# Nanobody substitutions against a Shinella phage tail assembly protein

The target is a phage tail assembly protein from Shinella, possibly a single domain of it: MTTISLSKPISNGAKTVSSLTWRTIKLGDYPVILTACSSLAQGQLGAFSEDLLNLLAHFSGLPRSAVDEIDEVDGQPVLDSLADHLAAHMAKLKN

The starting nanobody, numbered sequentially along the chain: DVQLVESGGGLVQPGGSLRLSCAASESTKRPHSMAWYRQGPGEQRELVAVITSDGETSYADSVKGRFTISRDNAKNMVYLLMSNLRPEDTAVYYCNRFIFGPWGQGTQVTVSS

In silico complex, binder last:
Amino acid sequence: MTTISLSKPISNGAKTVSSLTWRTIKLGDYPVILTACSSLAQGQLGAFSEDLLNLLAHFSGLPRSAVDEIDEVDGQPVLDSLADHLAAHMAKLKN
Amino acid sequence: DVQLVESGGGLVQPGGSLRLSCAASESTKRPHSMAWYRQGPGEQRELVAVITSDGETSYADSVKGRFTISRDNAKNMVYLLMSNLRPEDTAVYYCNRFIFGPWGQGTQVTVSS
Repeated sequence: MTTISLSKPISNGAKTVSSLTWRTIKLGDYPVILTACSSLAQGQLGAFSEDLLNLLAHFSGLPRSAVDEIDEVDGQPVLDSLADHLAAHMAKLKN
Repeated sequence: DVQLVESGGGLVQPGGSLRLSCAASESTKRPHSMAWYRQGPGEQRELVAVITSDGETSYADSVKGRFTISRDNAKNMVYLLMSNLRPEDTAVYYCNRFIFGPWGQGTQVTVSS
């Protein structure tokens, strides 16, 4: 899933943002993905942790200040969408 | 949001098979990925298998060819079919969303001769 609609739109400067689109994963993204996966596997990460919010900003292309404005009602849907996007990429990488 | 309960573990001989189940306490309609993890004695928890919302799968090298993850979205179930089990597969097995969430109690799988 590459796009998720927000129930409550947010602002990025003067622009209204009503959906998030996850950018294509590139080689330079692997360190941040691997760090997130390691933290989750070790049970160190709850939803909406600083690491997850930074991951959202990284893959949405939004500044962290805009990500911080995402309403709580949209939180779980947004995280589920991002996780599915990353999982699909992991499936393509198969070793 | 959604609570997940693992079941199906047990004691099994090497070479045997076991099917683990992961039941959601309530349905969610949002696309989401699910995963199985395991933690052996004295070890860190490791990712075993991932299944995406549209059914694409990936596996840790140590289980590839022996384990199969599957899901039944109508029943809010995720499964792990384990075949040709080895003593090194002994662990507590957990299901969870791929990236986040609190851990449940898991289900113990013990493979011993």

All structures and binding changes below are computational predictions, not experimental observations.

## Step 1: Arg97 to Asn

Changing binder Arg97 in CDR3 to Asn was predicted to be deleterious. Arginine had packed against target Asp80 and formed a salt bridge with it, which the shorter, uncharged asparagine cannot reproduce. The variant could not be placed reliably, so the starting design remained the baseline.

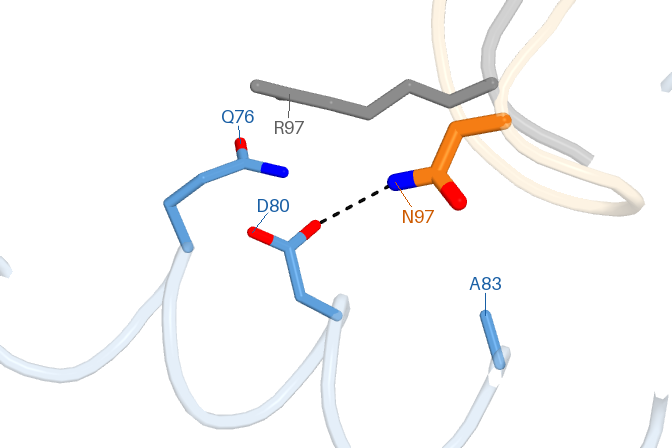
Arg97 to Asn near target Gln76, Asp80 and Ala83, with the old side chain gray, the new one orange and target residues blue. Here and below, any dashes link polar atoms that lie close in one sampled model; only those that persist from model to model count as bonds in the text.

## Step 2: Arg30 to Pro

With Arg30 to Pro in CDR1, predicted binding was weaker. This arginine had also paired with target Asp80, while resting against Gln76 and Pro77. No dependable pose emerged, but proline lacks both the charge and the reach, and may also have constrained the loop.

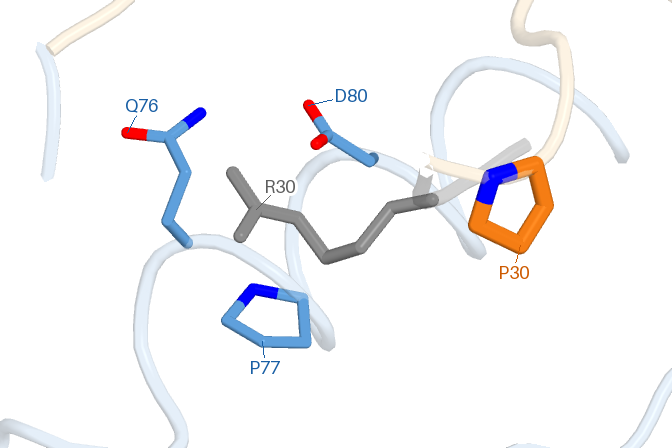
Arg30 to Pro beside target Gln76, Pro77 and Asp80.

## Step 3: Thr57 to Ala

Thr57 to Ala in CDR2 was predicted to be neutral and was not kept. Both side chains only grazed target Ala91, suggesting that threonine's hydroxyl and methyl contributed little.

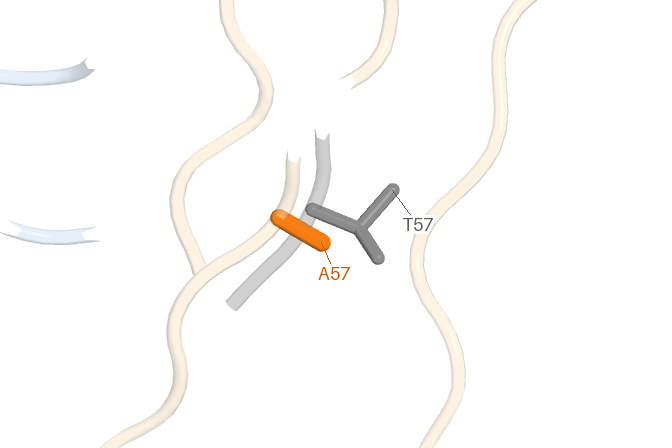
Thr57 to Ala, with no target residue close enough to be drawn.

## Step 4: Ser53 to Asp

Replacing Ser53 in CDR2 with Asp made predicted binding much weaker. Serine had hydrogen bonded to target Asp84 through both backbone and side chain. The variant's placement was uncertain, but a carboxylate facing another carboxylate would probably be repelled.

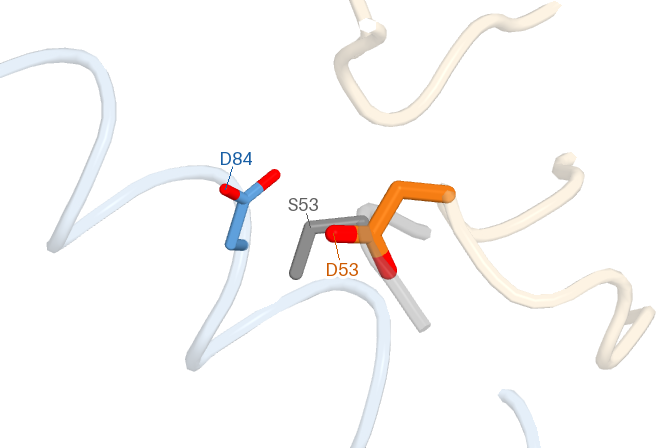
Ser53 to Asp next to target Asp84.

## Step 5: Glu56 to Trp

The Glu56 to Trp variant, in CDR2, was expected to be a weaker binder. Glutamate had only brushed target Ala88 and Ala91, and tryptophan gave no trustworthy pose. The bulky ring may have been hard to accommodate, though those light contacts do not explain the result.

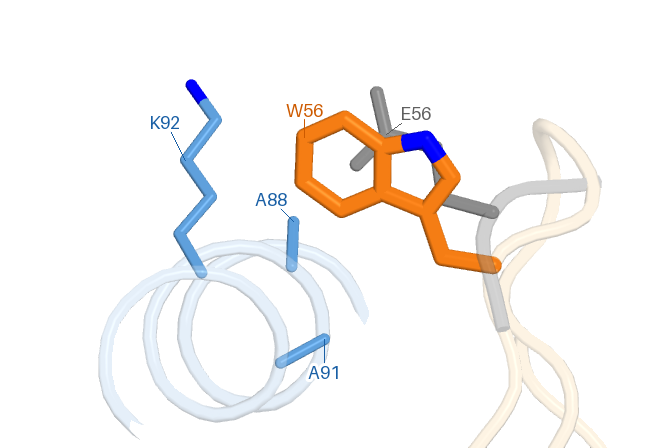
Glu56 to Trp near target Ala88, Ala91 and Lys92.

## Step 6: Phe98 to Met

On changing Phe98 in CDR3 to Met, the modelled interface deteriorated sharply. The ring had sat against target Cys37, Leu86, Ala87 and Met90, a hydrophobic patch formed by two helices. Methionine yielded no reliable complex; although nonpolar, it probably could not replace that broad, rigid surface.

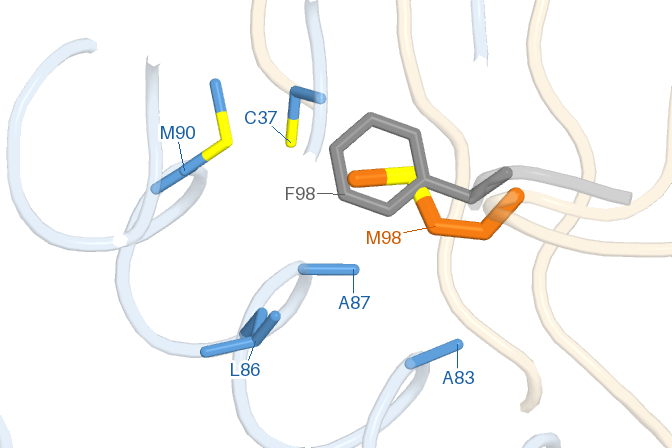
Phe98 to Met among target Cys37, Ala83, Leu86, Ala87 and Met90.

## Step 7: Thr57 to Asp

Thr57 to Asp left predicted binding about the same, and the baseline stood. Like threonine and alanine, aspartate merely skimmed target Ala91. Tolerance of a charge further suggested a peripheral position.

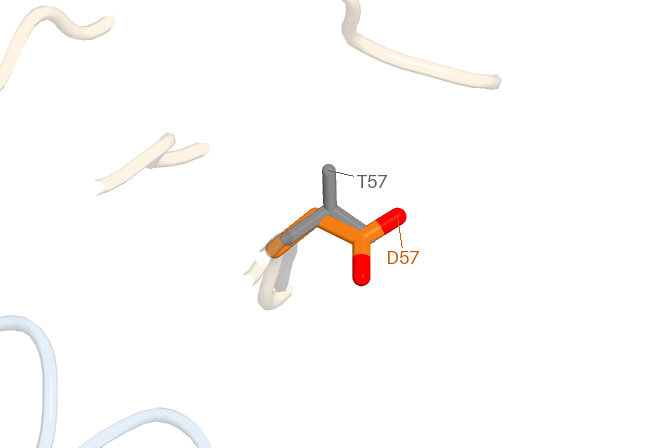
Thr57 to Asp, with no target residue near enough to show.

## Step 8: Ile99 to Leu

Ile99 to Leu in CDR3 was predicted to be beneficial and became the baseline. Isoleucine had packed against target Leu86, whereas leucine met Ala83. Elsewhere, binder Asp61 gained a salt bridge to target Lys94. Moving the side chain's branch farther from the backbone may have let the nanobody settle differently against the helix.

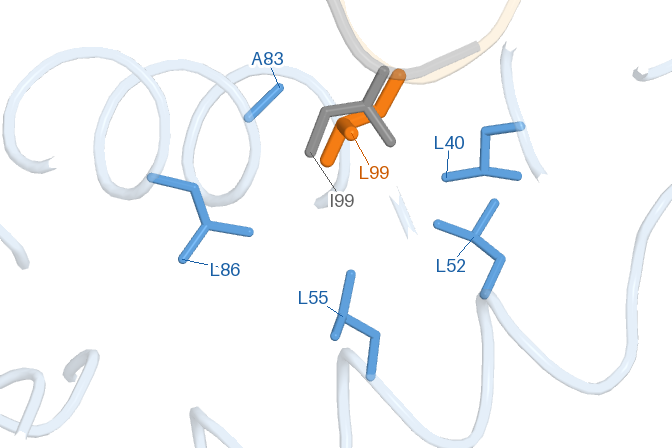
Ile99 to Leu among target Leu40, Leu52, Leu55, Ala83 and Leu86.

## Step 9: Arg97 to His, Leu99 to Thr

Together, Arg97 to His and Leu99 to Thr gave what was expected to be a much weaker binder, with no well-defined pose. Histidine is short and mostly uncharged, a poor replacement in the salt bridge to target Asp80. Threonine is smaller and more polar than the leucine that had met target Ala83. Either or both could have been responsible.

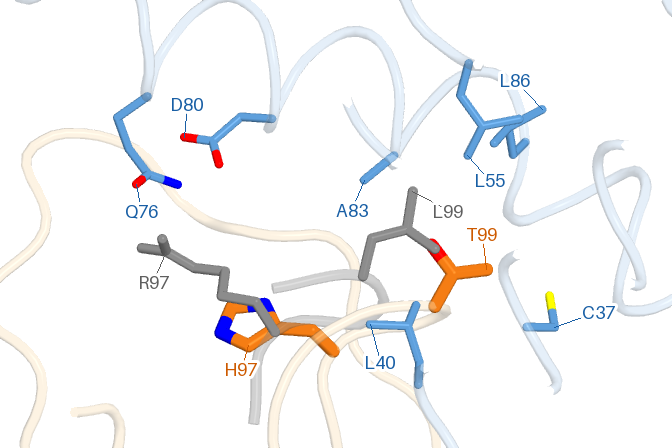
Arg97 to His and Leu99 to Thr near target Leu40, Asp80, Ala83 and Leu86.

## Step 10: Pro31 to Arg, Phe98 to Val

Predicted binding was far weaker with Pro31 to Arg in CDR1 plus Phe98 to Val, and the complex could not be modelled with confidence. Proline had only marginal contact with target Asp80 and Asp84, while phenylalanine had covered Cys37, Ala83, Ala87 and Met90. Losing the ring would fit step 6, but the two effects were not separated.

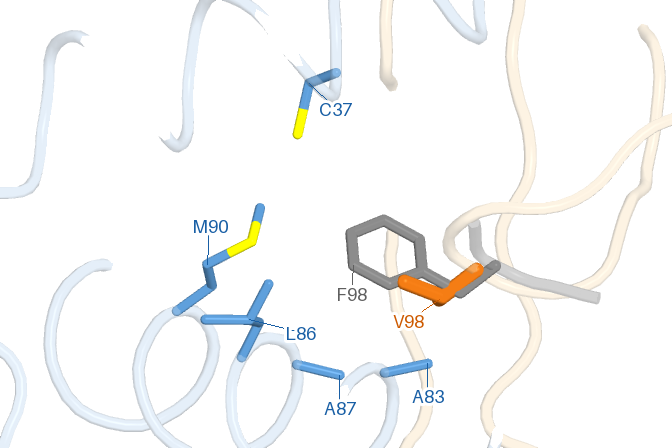
Phe98 to Val facing target Cys37, Ala83, Ala87 and Met90.

## Step 11: Pro31 to Asn, Ser53 to His, Pro102 to Met

The modelled interface deteriorated with Pro31 to Asn, Ser53 to His and Pro102 to Met. Asn31 stayed at the fringe of target Asp84, and His53 lost serine's hydrogen bonds to it. Binder Arg30 also let go of target Gln76, Pro77 and Asp80. These losses apparently outweighed new packing of Met102, in CDR3, on target Leu45 and a new backbone hydrogen bond from binder Ser33 to Asp84.

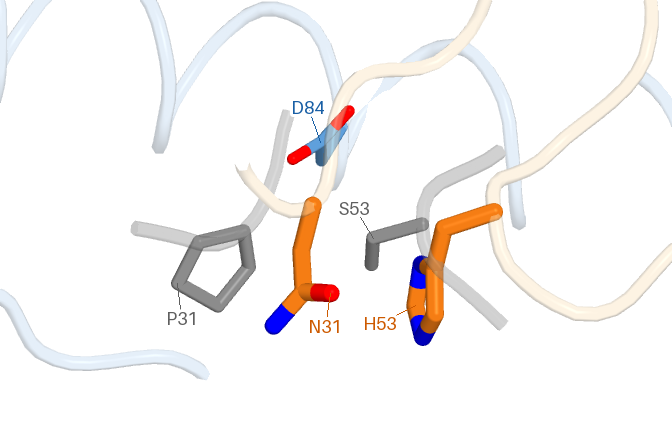
Ser53 to His and Pro31 to Asn around target Asp84.

## Step 12: Glu56 to Arg, Arg97 to Val, Leu99 to Ile

Combining Glu56 to Arg, Arg97 to Val and Leu99 to Ile was predicted to be strongly deleterious. No credible pose was found. Valine cannot form the salt bridge to target Asp80, and isoleucine reversed step 8, so both were plausible causes. The effect of reversing the charge near target Ala88 and Ala91 remained unknown.

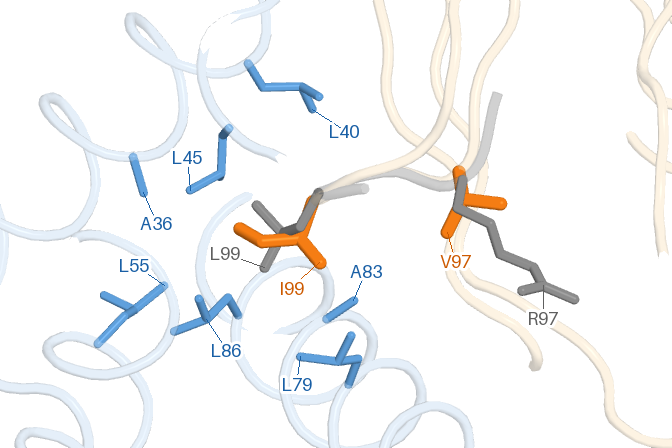
Leu99 to Ile and Arg97 to Val near target Leu40, Leu79, Ala83 and Leu86.

## Step 13: Thr28 to Ser, Thr57 to Ala, Phe100 to Ser

With Thr28 to Ser, Thr57 to Ala and Phe100 to Ser, predicted binding was stronger, and all three entered the baseline. Position 28 in CDR1 had no stable contact either way, and position 57 still grazed target Ala91. In CDR3, Phe100 had packed on target Gln76, Leu79 and Asp80, whereas serine lightly touched Leu40, Gly46 and Gln76.

Binder Ser58 lost its packing on target Ala91, and the bridge from binder Asp61 to target Lys94 disappeared. The contacts therefore did not explain the gain. Removing a large ring from a partly polar site may have helped, but that substitution was never tested alone.

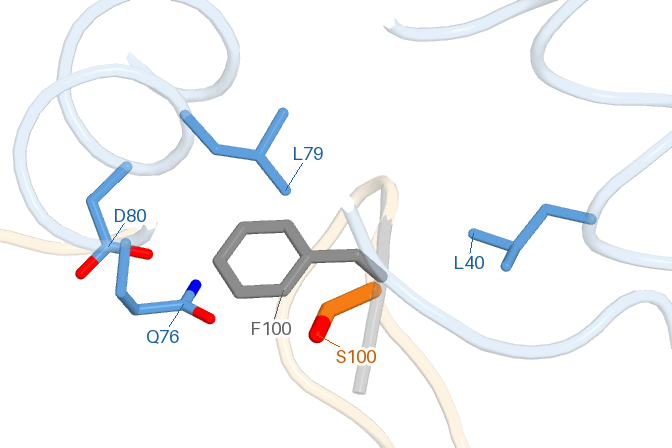
Phe100 to Ser beside target Leu40, Gln76, Leu79 and Asp80.

## Step 14: Arg30 to Val, Pro31 to Asn, Ser58 to Glu

A variant carrying Arg30 to Val, Pro31 to Asn and Ser58 to Glu was expected to be a far weaker binder. Val30 and Asn31 made no lasting contact, so arginine's packing on target Pro77 and salt bridge to Asp80 were gone. In CDR2, Ser58 had been touching target Met90 and Lys94; glutamate kept only Lys94. New contacts from binder Ser33 to target Asp84 and binder Arg97 to target Gln76 evidently did not compensate.

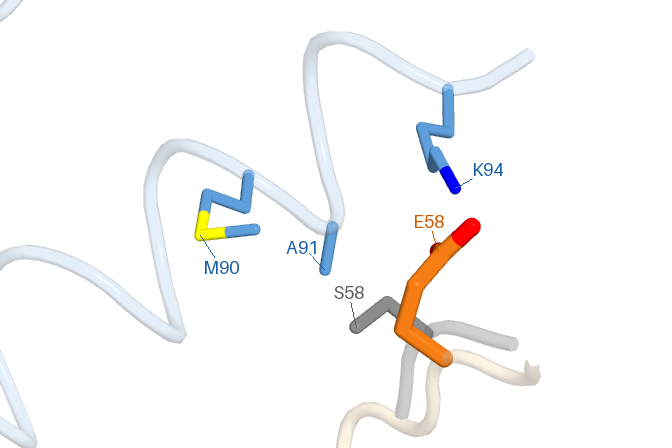
Ser58 to Glu near target Met90, Ala91 and Lys94.

## Step 15: Ser58 to Trp

The modelled interface improved with Ser58 to Trp, which was carried forward. Where serine had met target Met90 and Lys94, tryptophan packed on Leu34 and Met90, probably covering more of the hydrophobic surface beside binder Phe98. Framework Trp103 also gained packing on target Ala41 and a hydrogen bond to the backbone of Gly43.

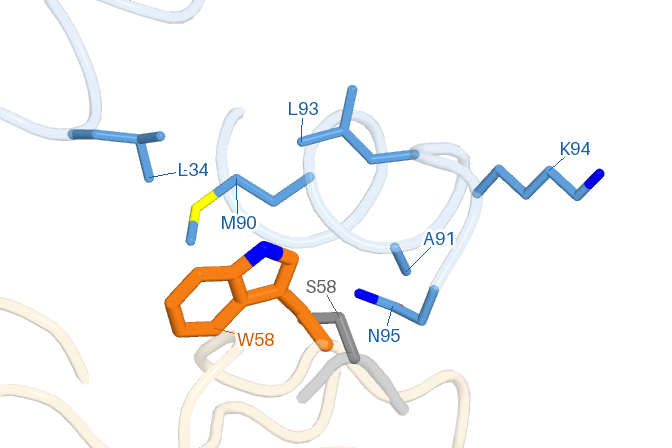
Ser58 to Trp near target Leu34, Met90 and Lys94.

## Step 16: Ser33 to Pro, Tyr59 to Val, Leu99 to Ile

Ser33 to Pro, Tyr59 to Val and Leu99 to Ile were jointly predicted to be deleterious. In CDR1, Pro33 packed on target Ala83 and Asp84 but could not donate serine's hydrogen bond to Asp84. Val59 in CDR2 lost a faint contact with target Asn95, while Ile99 added Leu40 and Leu52 to its Ala83 contact.

Binder Leu47 and Val50 gained packing on target Cys37 and Ala87, respectively. However, binder Arg30 left target Pro77, and binder Lys64 approached the like-charged target Lys94. The extra packing seemingly could not offset the poorer polar interactions.

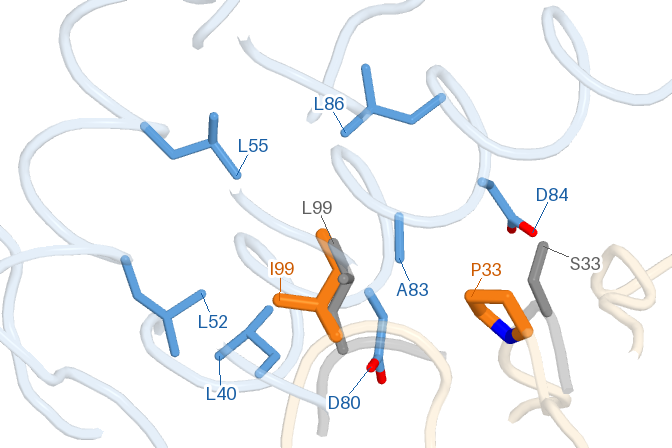
Leu99 to Ile and Ser33 to Pro near target Leu40, Leu52, Ala83 and Asp84.

## Step 17: Lys29 to Asp, Ser53 to Gly

Lys29 to Asp with Ser53 to Gly was expected to give a stronger binder, and the pair joined the baseline. Position 29 in CDR1 made no persistent contact before or after, and Gly53 gave up serine's hydrogen bonds to target Asp84.

Other binder residues took over. Arg30 left target Pro77 and Asp80 to form a salt bridge with Asp84, and Ser33 added packing and a backbone hydrogen bond there, although Thr52 lost target Ala88. Glycine may have made room for this rearrangement, unlike the larger Asp and His, but Asp29 could also have contributed.

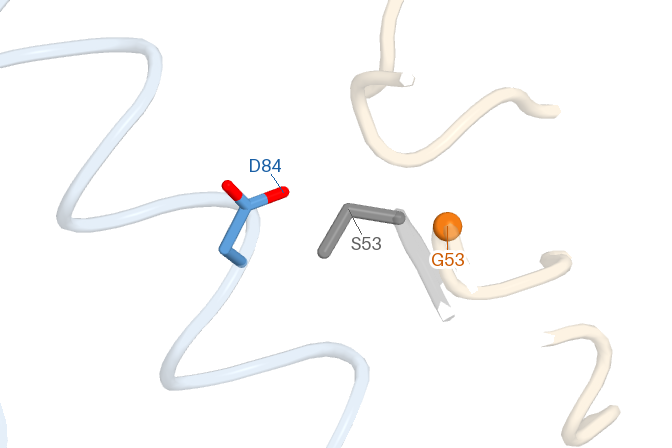
Ser53 to Gly next to target Asp84.

## Step 18: Gly101 to Ile

Gly101 to Ile in CDR3 made the modelled interface deteriorate greatly and was not kept. Glycine had just brushed target Leu45 and Gly46; isoleucine packed on both and on Gly43, while binder Leu99 gained target Leu82. However, binder Tyr37 lost target Leu45, and Trp103 lost both its Ala41 packing and its Gly43 hydrogen bond. The added bulk probably pushed this target loop away from the framework.

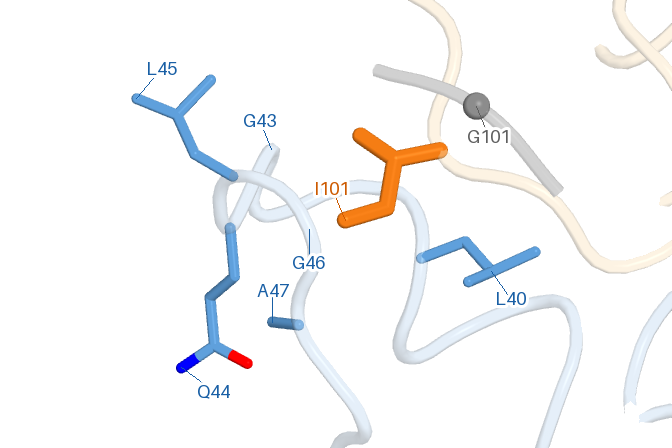
Gly101 to Ile by target Gly43, Leu45 and Gly46, with the old binder laid onto the new pose.

## The resulting design

The best design came from step 17, with a confidently modelled interface and much stronger predicted binding than the start: DVQLVESGGGLVQPGGSLRLSCAASESSDRPHSMAWYRQGPGEQRELVAVITGDGEAWYADSVKGRFTISRDNAKNMVYLLMSNLRPEDTAVYYCNRFLSGPWGQGTQVTVSS

It carried Thr28 to Ser, Lys29 to Asp, Ser53 to Gly, Thr57 to Ala, Ser58 to Trp, Ile99 to Leu and Phe100 to Ser.

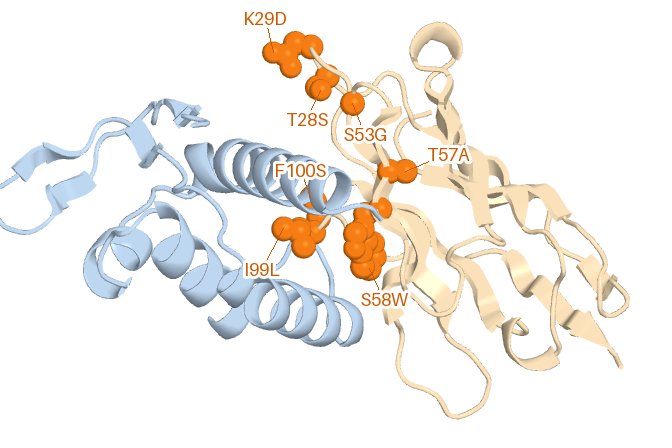
The final complex, with the target pale blue, the binder pale orange and side chains differing from the start as orange spheres.

## What this target wants

The predictions favor positive charges and hydrogen bond donors facing the target's acidic pair: binder Arg97 for Asp80, and Arg30 and Ser33 for Asp84. On the hydrophobic face, they favor aromatic Phe98 over target Cys37, Ala83, Ala87 and Met90, Trp58 on Leu34 and Met90, and Leu99 against Leu79 and Ala83.

Small residues suit binder positions 53, 100 and 101, although Gly53 and Ser100 were only tested in combinations. Gly101 appears to leave room for framework Tyr37 and Trp103 to hold the target around Ala41 to Leu45. Position 57 is tolerant.

The predictions disfavor removing either arginine, replacing the Phe98 ring, placing an acid at 53, tryptophan at 56 or bulk at 101. Added packing did not help in the variants where established hydrogen bonds were lost and not adequately replaced.